# Side-chain replacements in a minibinder against a DUF177 domain-containing protein

Target sequence, from a Bacillota bacterium and possibly a single domain of the full protein: MNIDITRLKHGIMSSISLDENLDTTNVDLNNTGILDLKDIKIIGNITKDNMDNYMLDVKLSGIMVLPCSITLKPVDYEFSTEILGNIEEMLEEINEIHKKTENTIDIFPIIWENILMEIPIKVTSLDALNENISGDGWRLVTEDEEVKECNAFDKLKDLL

Starting binder, 63 residues: SEEKKEEVLRYIKEGERAVDYLQEEFREEVRSGKANLKTREKFQEMANQVFLETLEKVLEVLN

Here is the predicted structure of the unmutated complex.
């Protein structure tokens, strides 16, 4: 995701607004455990501070499709996080040598790192919960089978 | 009884907190560049174990 910073660099604008959908068609999902990325949205801005630092301030949101921890069925996991910081410092922390032209910055490595940090270590569907907590003579009632992630610990409250 | 309900809710909260800590540890592995698919599988197994232990405690209280 290459951002033209010409107007910000020359002081013509105080900020650059971002309202972008991430193109995920060519994203390499190997070794991530992610089955698919849907509706990845980046909303916010880039500013230049008094020290000529380019600051990113965006909300990253979307849907990861992940295998259920128990059944391995695909589950849609909604996520949202904020990315705030110095663009060059964040790129250095992820050890990325990015090609920076005089007037553009590529923020994709930052976006990707933050997607990876949001991967949940536990994803459970309601169907999987029913199989694991059902006993003789009782089970949780399921309504709808559009397979979405559920909070497994919250569902334990249904046993009360 | 209210005592049993409170105890169950306490165990659930403890389990949630434990998994939240594991999630943060996983984020640190990603941030440091050490995380791969095997890393996620390891943390997933630990989180599953916390959940099963929590479930066992809850069922014990409820009998």
């Amino acid at each position: 995701m290459n951002i033209d910073i010409t107007r910000l660099k020359h002081g013509i604008m105080s900020s650059i607004s971002l309202d972008e959908n991430l193109d995920t068609t060519n994203v390499d999902l190997n070794n991530t455990g992610i089955l698919d990325l849907k509706d990845i949205k980046i909303i916010g801005n880039i500013t230049k501070d008094n020290m000529d630092n380019y600051m990113l301030d965006v909300k990253l949101s979307g849907i990861m499709v992940l295998p259920c921890s128990i059944t391995l069925k695909p589950v849609d996991y909604e996520f949202s996080t904020e990315i705030l910081g110095n663009i060059e410092e964040m790129l250095e922390e992820i050890n990325e040598i990015h090609k920076k032209t005089e007037n553009t910055i590529d923020i994709f490595p930052i976006i990707w790192e933050n997607i990876l940090m949001e991967i949940p270590i536990k994803v459970t569907s309601l169907d999987a919960l029913n199989e694991n907590i059902s006993g003789d003579g009782w089970r949780l009632v399921t309504e709808d089978e559009e397979v979405k992630e559920c909070n497994a610990f919250d569902k334990l409250k249904d046993l009360l | 009884s209210e005592e049993k309900k409170e105890e169950v809710l306490r165990y659930i909260k403890e389990g949630e907190r434990a998994v939240d800590y594991l999630q943060e540890e996983f984020r640190e592995e990603v941030r440091s560049g050490k995380a791969n698919l095997k890393t996620r599988e390891k943390f997933q197994e630990m989180a599953n174990q916390v959940f099963l232990e929590t479930l066992e405690k809850v069922l014990e209280v409820l009998n």

The site runs from a target helix bearing Leu116 and Met117, through a loop that includes Ile119 to Thr124, to helical segments bearing Leu129, Phe153 and Leu156. The binder lays two helices against it. Residues numbered above 63 always belong to the target, and lower numbers belong to the binder unless stated otherwise.

All structures and binding effects here are computed, not measured, and may be mistaken. Each variant is compared with the parent sequence, the best design up to that point, and its replacements are carried forward only if it improves on that parent.

## L22I, R31F and F51A

L22I with R31F and F51A: a far worse binder, by prediction. In the parent, Leu22 only grazes the target's Ile121, Arg31 rests on Met117, and Phe51, on the second helix, lies among Lys122, Leu129, Ala152, Phe153 and Leu156. Alanine would leave much of that largely nonpolar space empty. This is a plausible cause, but three positions change and the variant cannot be placed reliably on the target.

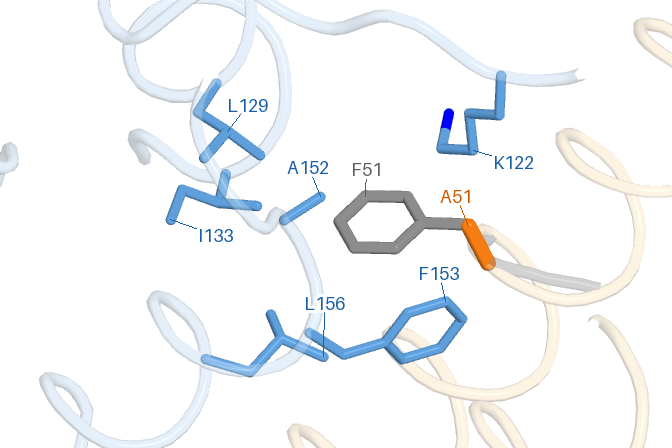
F51A, with the variant laid onto the parent's pose near the target's Leu129, Phe153 and Leu156; in close-ups the old side chain is gray, the new one orange and target residues blue. Only one of the repeated predictions is pictured each time, with dashes for its possible hydrogen bonds; the discussion ignores those that don't recur across predictions.

## K5E

Put simply, K5E is predicted to leave the binder sticking about as tightly as before. Lysine and glutamate both lie against the target's Leu160 from the start of the first helix, so the contact seems indifferent to the sign of the charge.

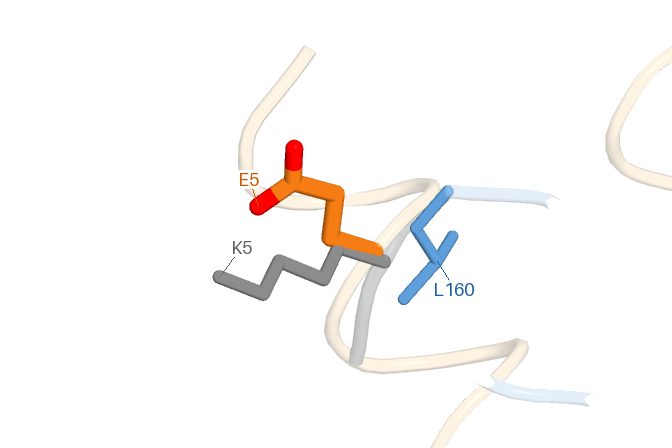
K5E beside the target's Leu160.

## I12V, L37P and F51W

In the I12V, L37P and F51W variant, the predicted association is far weaker than in the parent sequence. Ile12 originally meets Phe153, Leu156 and Lys157, and Leu37 touches the target's Asn31. Proline may disturb the second helix, and tryptophan may overfill the space around Phe51, but no dependable pose emerges to test either idea.

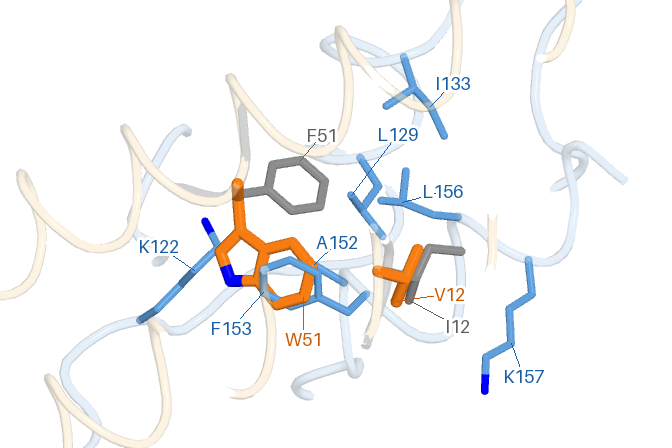
F51W and I12V, with the variant laid onto the parent's pose near the target's Leu129, Phe153, Leu156 and Lys157.

## I12F

I12F gives a worse predicted binder. Isoleucine fits against the target's Phe153, Leu156 and Lys157, whereas the phenylalanine variant has no trustworthy placement. Both side chains are hydrophobic, which suggests that the ring is too large or the wrong shape.

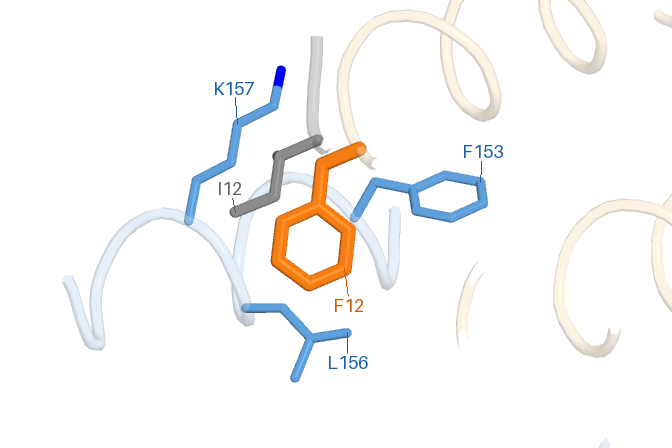
I12F beside the target's Phe153, Leu156 and Lys157.

## I12N and L62V

Together, I12N and L62V are expected to make the binder stick less tightly. Asparagine brings a polar amide to the nonpolar surface of Phe153 and Leu156, while valine shortens the side chain that reaches Leu159 from the end of the second helix. The pose is uncertain, and either could be responsible.

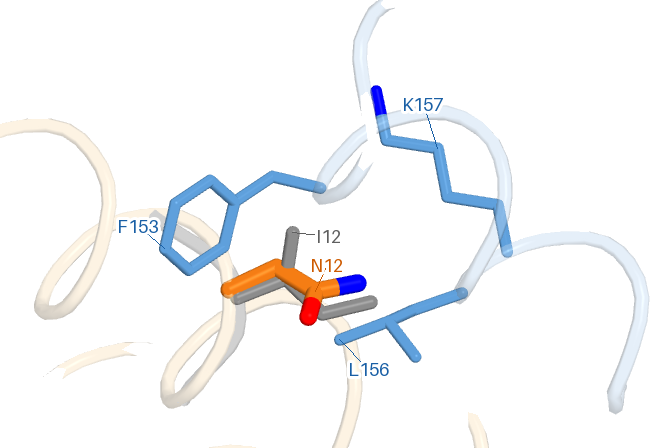
I12N, with the variant laid onto the parent's pose near the target's Phe153, Leu156 and Lys157.

## L9A and R31E

With L9A and R31E, modelled binding is weaker than in the parent sequence. Leu9 covers the target's Lys157 and Leu160, which alanine would struggle to reach. Arg31 lies on Met117, and glutamate there would add negative charge near the acidic Glu113. Both explanations are tentative, since the variant's position is unresolved.

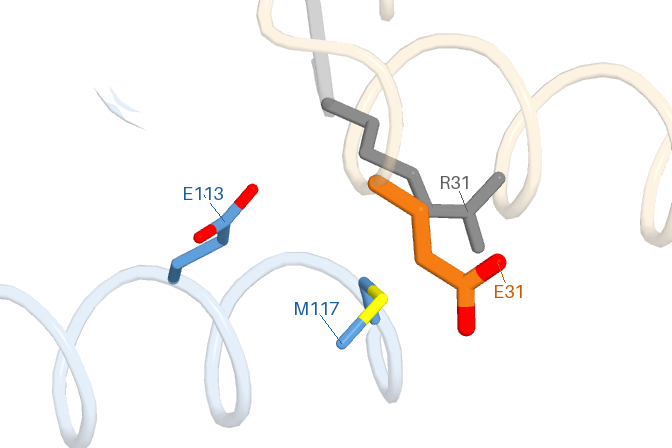
R31E near the target's Glu113 and Met117.

## Q23I and A47E

Q23I with A47E: a worse binder in the prediction, with no reliable pose. In the parent, Gln23 hydrogen-bonds to the backbone of the target's Ile119 and Ile121, something an isoleucine side chain cannot do. Glutamate also adds bulk and charge where Ala47 sits against Ile121 and Lys122. Their separate costs are unknown.

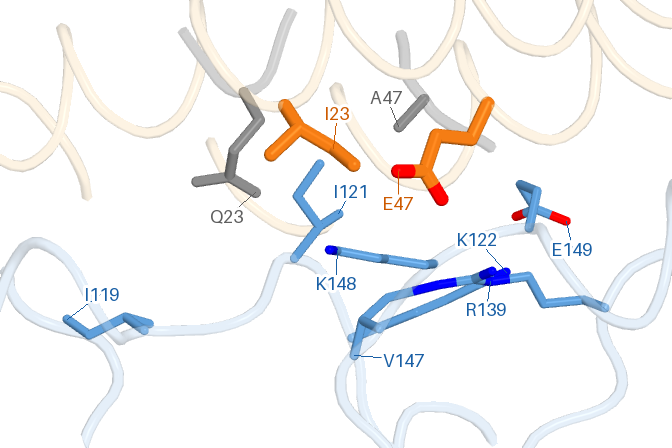
Q23I and A47E near the target's Ile119, Ile121 and Lys122.

## F43I

F43I is predicted to leave the binder holding on much as before. Isoleucine keeps the phenylalanine's contact with the target's Ile121, so an aromatic ring appears unnecessary. The pose shifts: Glu16 gains a hydrogen bond to Asn151, Phe26 moves from Ile119 to Met117, and Leu37 reaches Glu113, while Gln23 loses Pro120 and its bond to the Ile119 backbone.

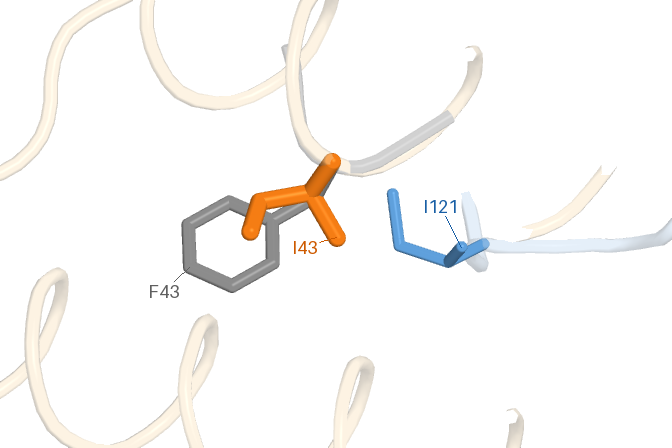
F43I beside the target's Ile121, with the old binder laid onto the new pose.

## A47D

In the A47D variant, computed binding is about as strong as in the parent sequence. Aspartate gives up alanine's contact with the target's Ile121 and forms a salt bridge with Lys122. Arg40 and Gln44 gain hydrogen bonds to the Ile121 backbone, while Phe51 loses Lys122. The new polar contacts may only just repay the lost packing and the cost of shedding water.

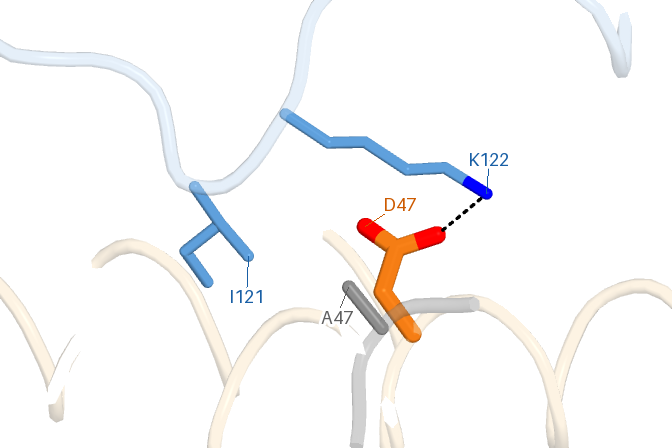
A47D beside the target's Ile121 and Lys122.

## F26M, N48W and L59Y

F26M, N48W and L59Y yield a worse predicted binder. The parent's Phe26 covers the target's Ile119 and Ile121, Asn48 hydrogen-bonds to Lys122, and Leu59 only brushes Trp138 and Leu159. The variant trades a rigid ring for a flexible chain and adds bulky rings to the second helix. Its placement is too doubtful to show which matters.

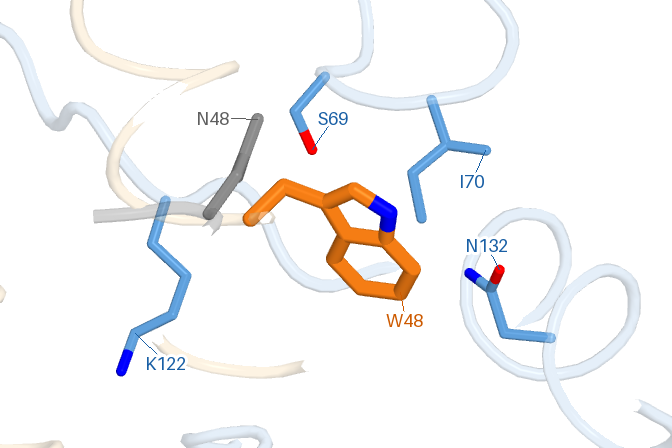
N48W near the target's Ser69, Ile70, Lys122 and Asn132.

## I12V

Put simply, I12V alone leaves the predicted grip about the same. Valine loses the target's Lys157 but retains Phe153 and Leu156, suggesting that a compact, branched hydrophobic side chain is enough. The large loss in the earlier variant containing I12V therefore probably involves L37P, F51W or both.

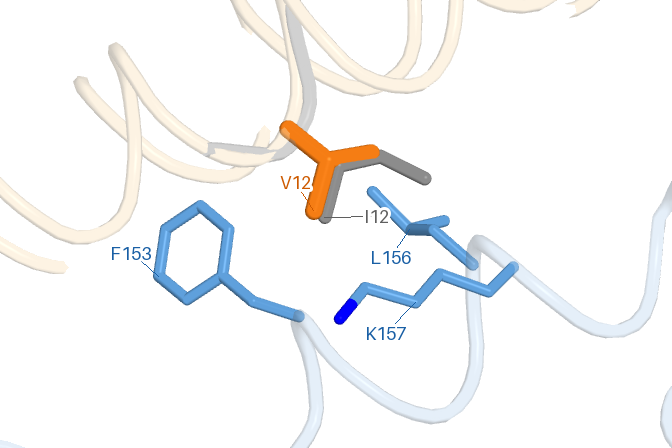
I12V beside the target's Phe153, Leu156 and Lys157.

## G15H, L37S and F43Q

In the G15H, L37S and F43Q variant, binding is expected to be weaker than in the parent sequence. Histidine adds bulk where Gly15 just approaches Phe153. Serine and glutamine put polar groups where Leu37 meets the target's Asn31 and Phe43 meets Ile121. Crowding or lost nonpolar contact could be to blame, though the model settles on no credible pose.

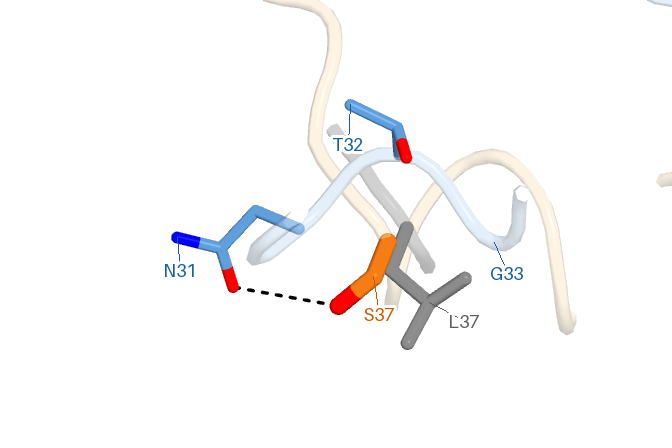
L37S near the target's Asn31, Thr32 and Gly33.

## Q44H, F51I and L59W

Q44H with F51I and L59W: a worse binder, as modelled. Gln44 originally hydrogen-bonds to the target's Ser69 and touches Ile121. Isoleucine may fill less of the space between Leu129 and Phe153 than Phe51 does, and tryptophan greatly enlarges the marginal Leu59. The arrangement is again uncertain, and no single replacement can be blamed.

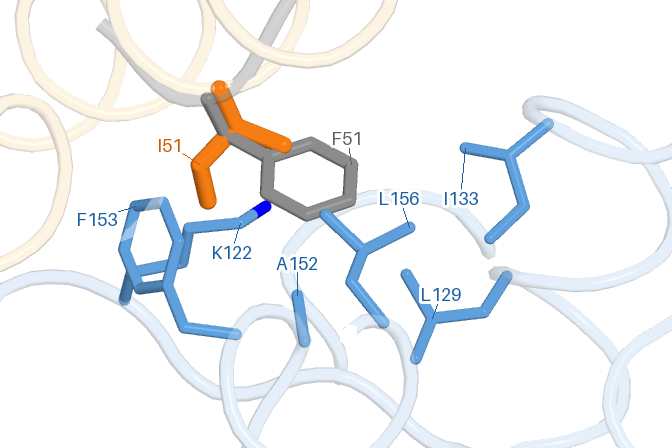
F51I among the target's Lys122, Leu129, Phe153 and Leu156.

## Q23H

Q23H is predicted to make the binder stick more tightly, and this variant becomes the parent sequence. Histidine keeps glutamine's contact with the target's Pro120 and its hydrogen bond to the Ile121 backbone, but drops the bond to Ile119. A flat, rigid ring that also carries polar atoms may suit this stretch of loop.

The pose shifts. Glu16 bonds to Asn151, Phe26 exchanges Ile119 for Met117, Leu37 reaches Glu113, and Val30 leaves Leu116 and Met117. The same new contacts appear with F43I without benefit, so they do not by themselves explain the gain.

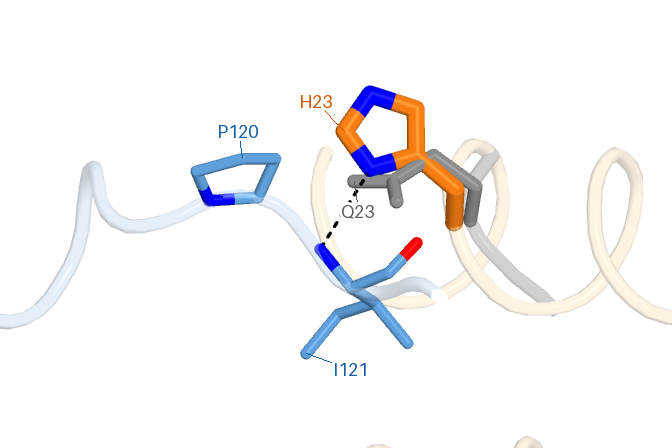
Q23H beside the target's Pro120 and Ile121, with the old binder laid onto the new pose.

## Q44D and N48H

With Q44D and N48H, predicted binding is far weaker than in the parent sequence. In this parent, Gln44 hydrogen-bonds to the backbone of the target's Lys122 and touches Thr124, while Asn48 bonds to both the backbone and side chain of Thr124. Aspartate is shorter than glutamine and cannot donate a hydrogen bond, and histidine may crowd the loop. No firm pose is available to distinguish these effects.

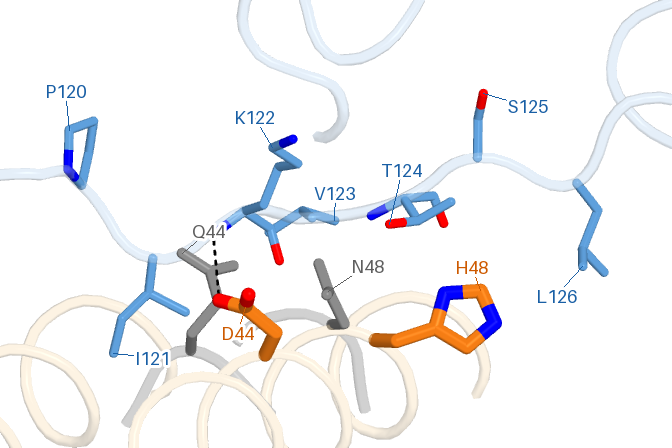
Q44D and N48H along the target's loop from Pro120 to Leu126.

## K5E and R27Q

K5E with R27Q: a better predicted binder, and both replacements are carried forward. Position 5 stays on the target's Leu160. Arg27 has a salt bridge with Glu118 and a hydrogen bond to the Met117 backbone, whereas glutamine hardly reaches either. Elsewhere, Glu16 settles against Asn151 and Gln44 leaves Thr124.

K5E alone is neutral in the starting design, which points tentatively to R27Q. The contacts do not explain the improvement.

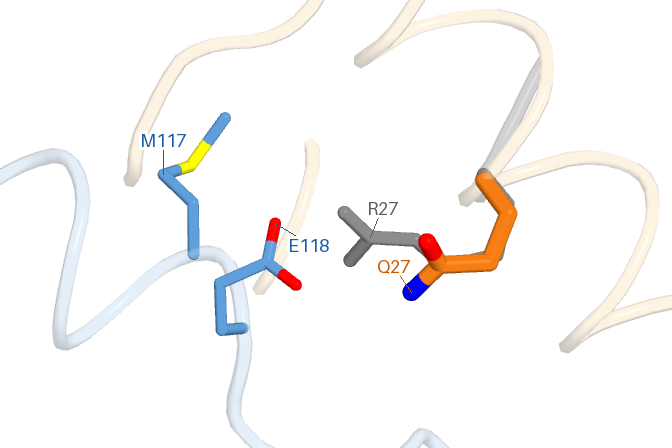
R27Q near the target's Met117 and Glu118.

## E5N, E25M and N48D

Together, E5N, E25M and N48D are predicted to tighten the binder's hold, and all three enter the parent sequence. Asn5 still lies on the target's Leu160, and position 25 makes no lasting target contact before or after. Asp48 gives up asparagine's hydrogen bonds to Thr124 and only skims the loop, while Phe51 trades Leu126 for Ala128. Those hydrogen bonds thus appear dispensable, but the source of the gain is unclear.

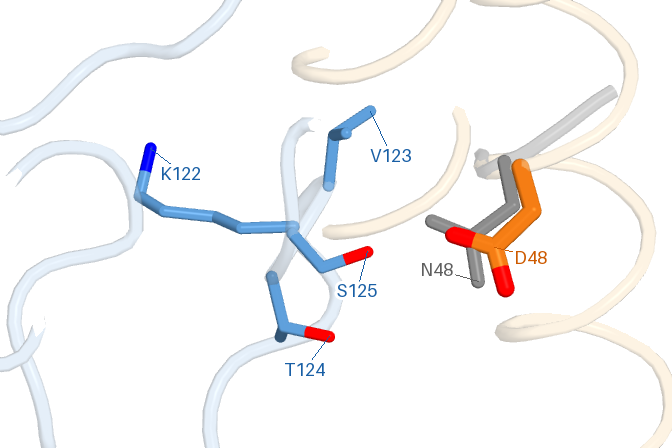
N48D beside the target's Lys122, Val123, Thr124 and Ser125.

## L37M

In the L37M variant, modelled binding is weaker than in the parent sequence. Leu37, near the start of the second helix, now lies against the target's Glu113, Leu116 and Met117. Methionine keeps the first two but loses Met117. Branched leucine probably fits this helical surface better than a flexible, unbranched chain.

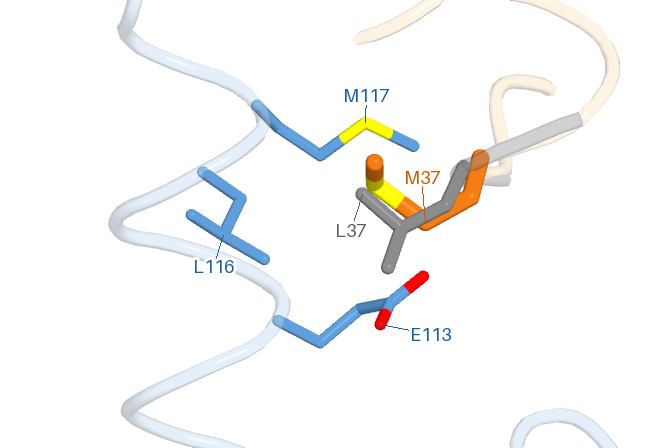
L37M beside the target's Glu113, Leu116 and Met117.

## T54S and L59I

T54S with L59I: a worse binder, by prediction. Lacking threonine's methyl group, Ser54 scarcely reaches the target's Phe153 and Leu156, and position 59 moves from Asn132 to Trp138. Phe51 loses Ala128, and Leu55 loses Leu129 and Asn132. Asp48 gains hydrogen bonds to Thr124, but these apparently cannot offset the looser packing along the second helix.

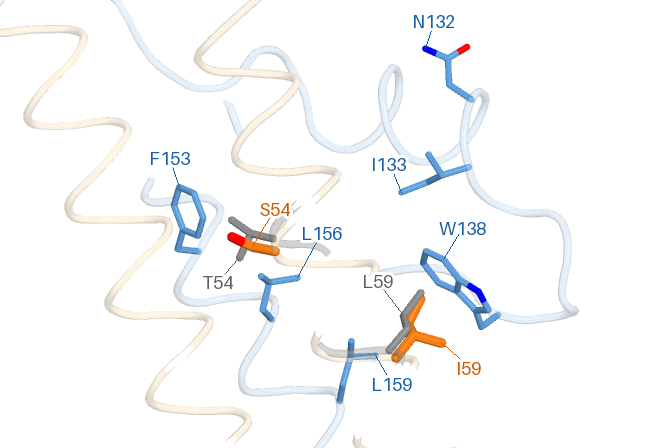
T54S and L59I near the target's Asn132, Trp138, Phe153 and Leu156.

## The resulting design

The best design carries K5N, Q23H, E25M, R27Q and N48D relative to the start. It is predicted to bind far better than the starting binder, and its interface is modelled with confidence.

Final sequence: SEEKNEEVLRYIKEGERAVDYLHEMFQEEVRSGKANLKTREKFQEMADQVFLETLEKVLEVLN

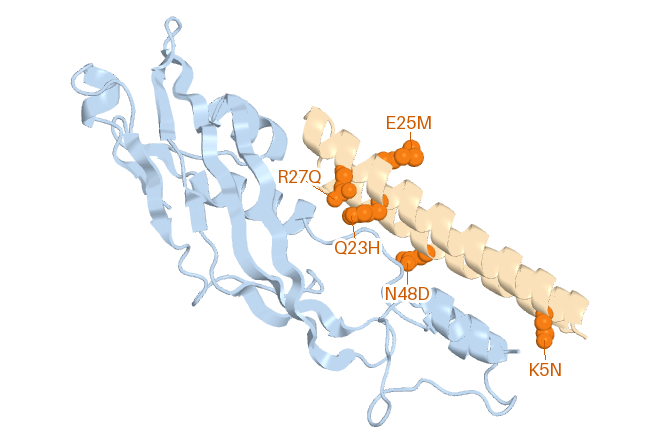
The whole final complex, with the target pale blue, the binder pale orange and the side chains that differ from the start as orange spheres.

## What the target wants from a binder

The predictions favor close nonpolar packing around the target's Phe153 and Leu156, supplied by the binder's Ile12, Val19, Phe51 and Thr54. Position 12 accepts isoleucine or valine but not phenylalanine. Position 51 seems best left as phenylalanine, although its alternatives all come with other replacements. Leu55 and Leu59 extend this surface toward Leu129 and Asn132, while Val8, Leu9 and Leu62 cover Leu159 and Leu160.

Along the target's loop, the predictions favor polar groups that reach the backbone: histidine at 23, the only gain traced to a single replacement, alongside Arg40 and Gln44. Phe26 and either phenylalanine or isoleucine at 43 cover Ile121. Against the helix bearing Leu116 and Met117, leucine is preferred to methionine at 37.

Position 5 tolerates varied polar side chains, and salt bridges from 27 or 47 bring no evident advantage. The changes to avoid are those that crowd or hollow out the nonpolar contacts, or that remove the backbone hydrogen bonding at 23 and 44, though much of that evidence comes from combined replacements with uncertain poses.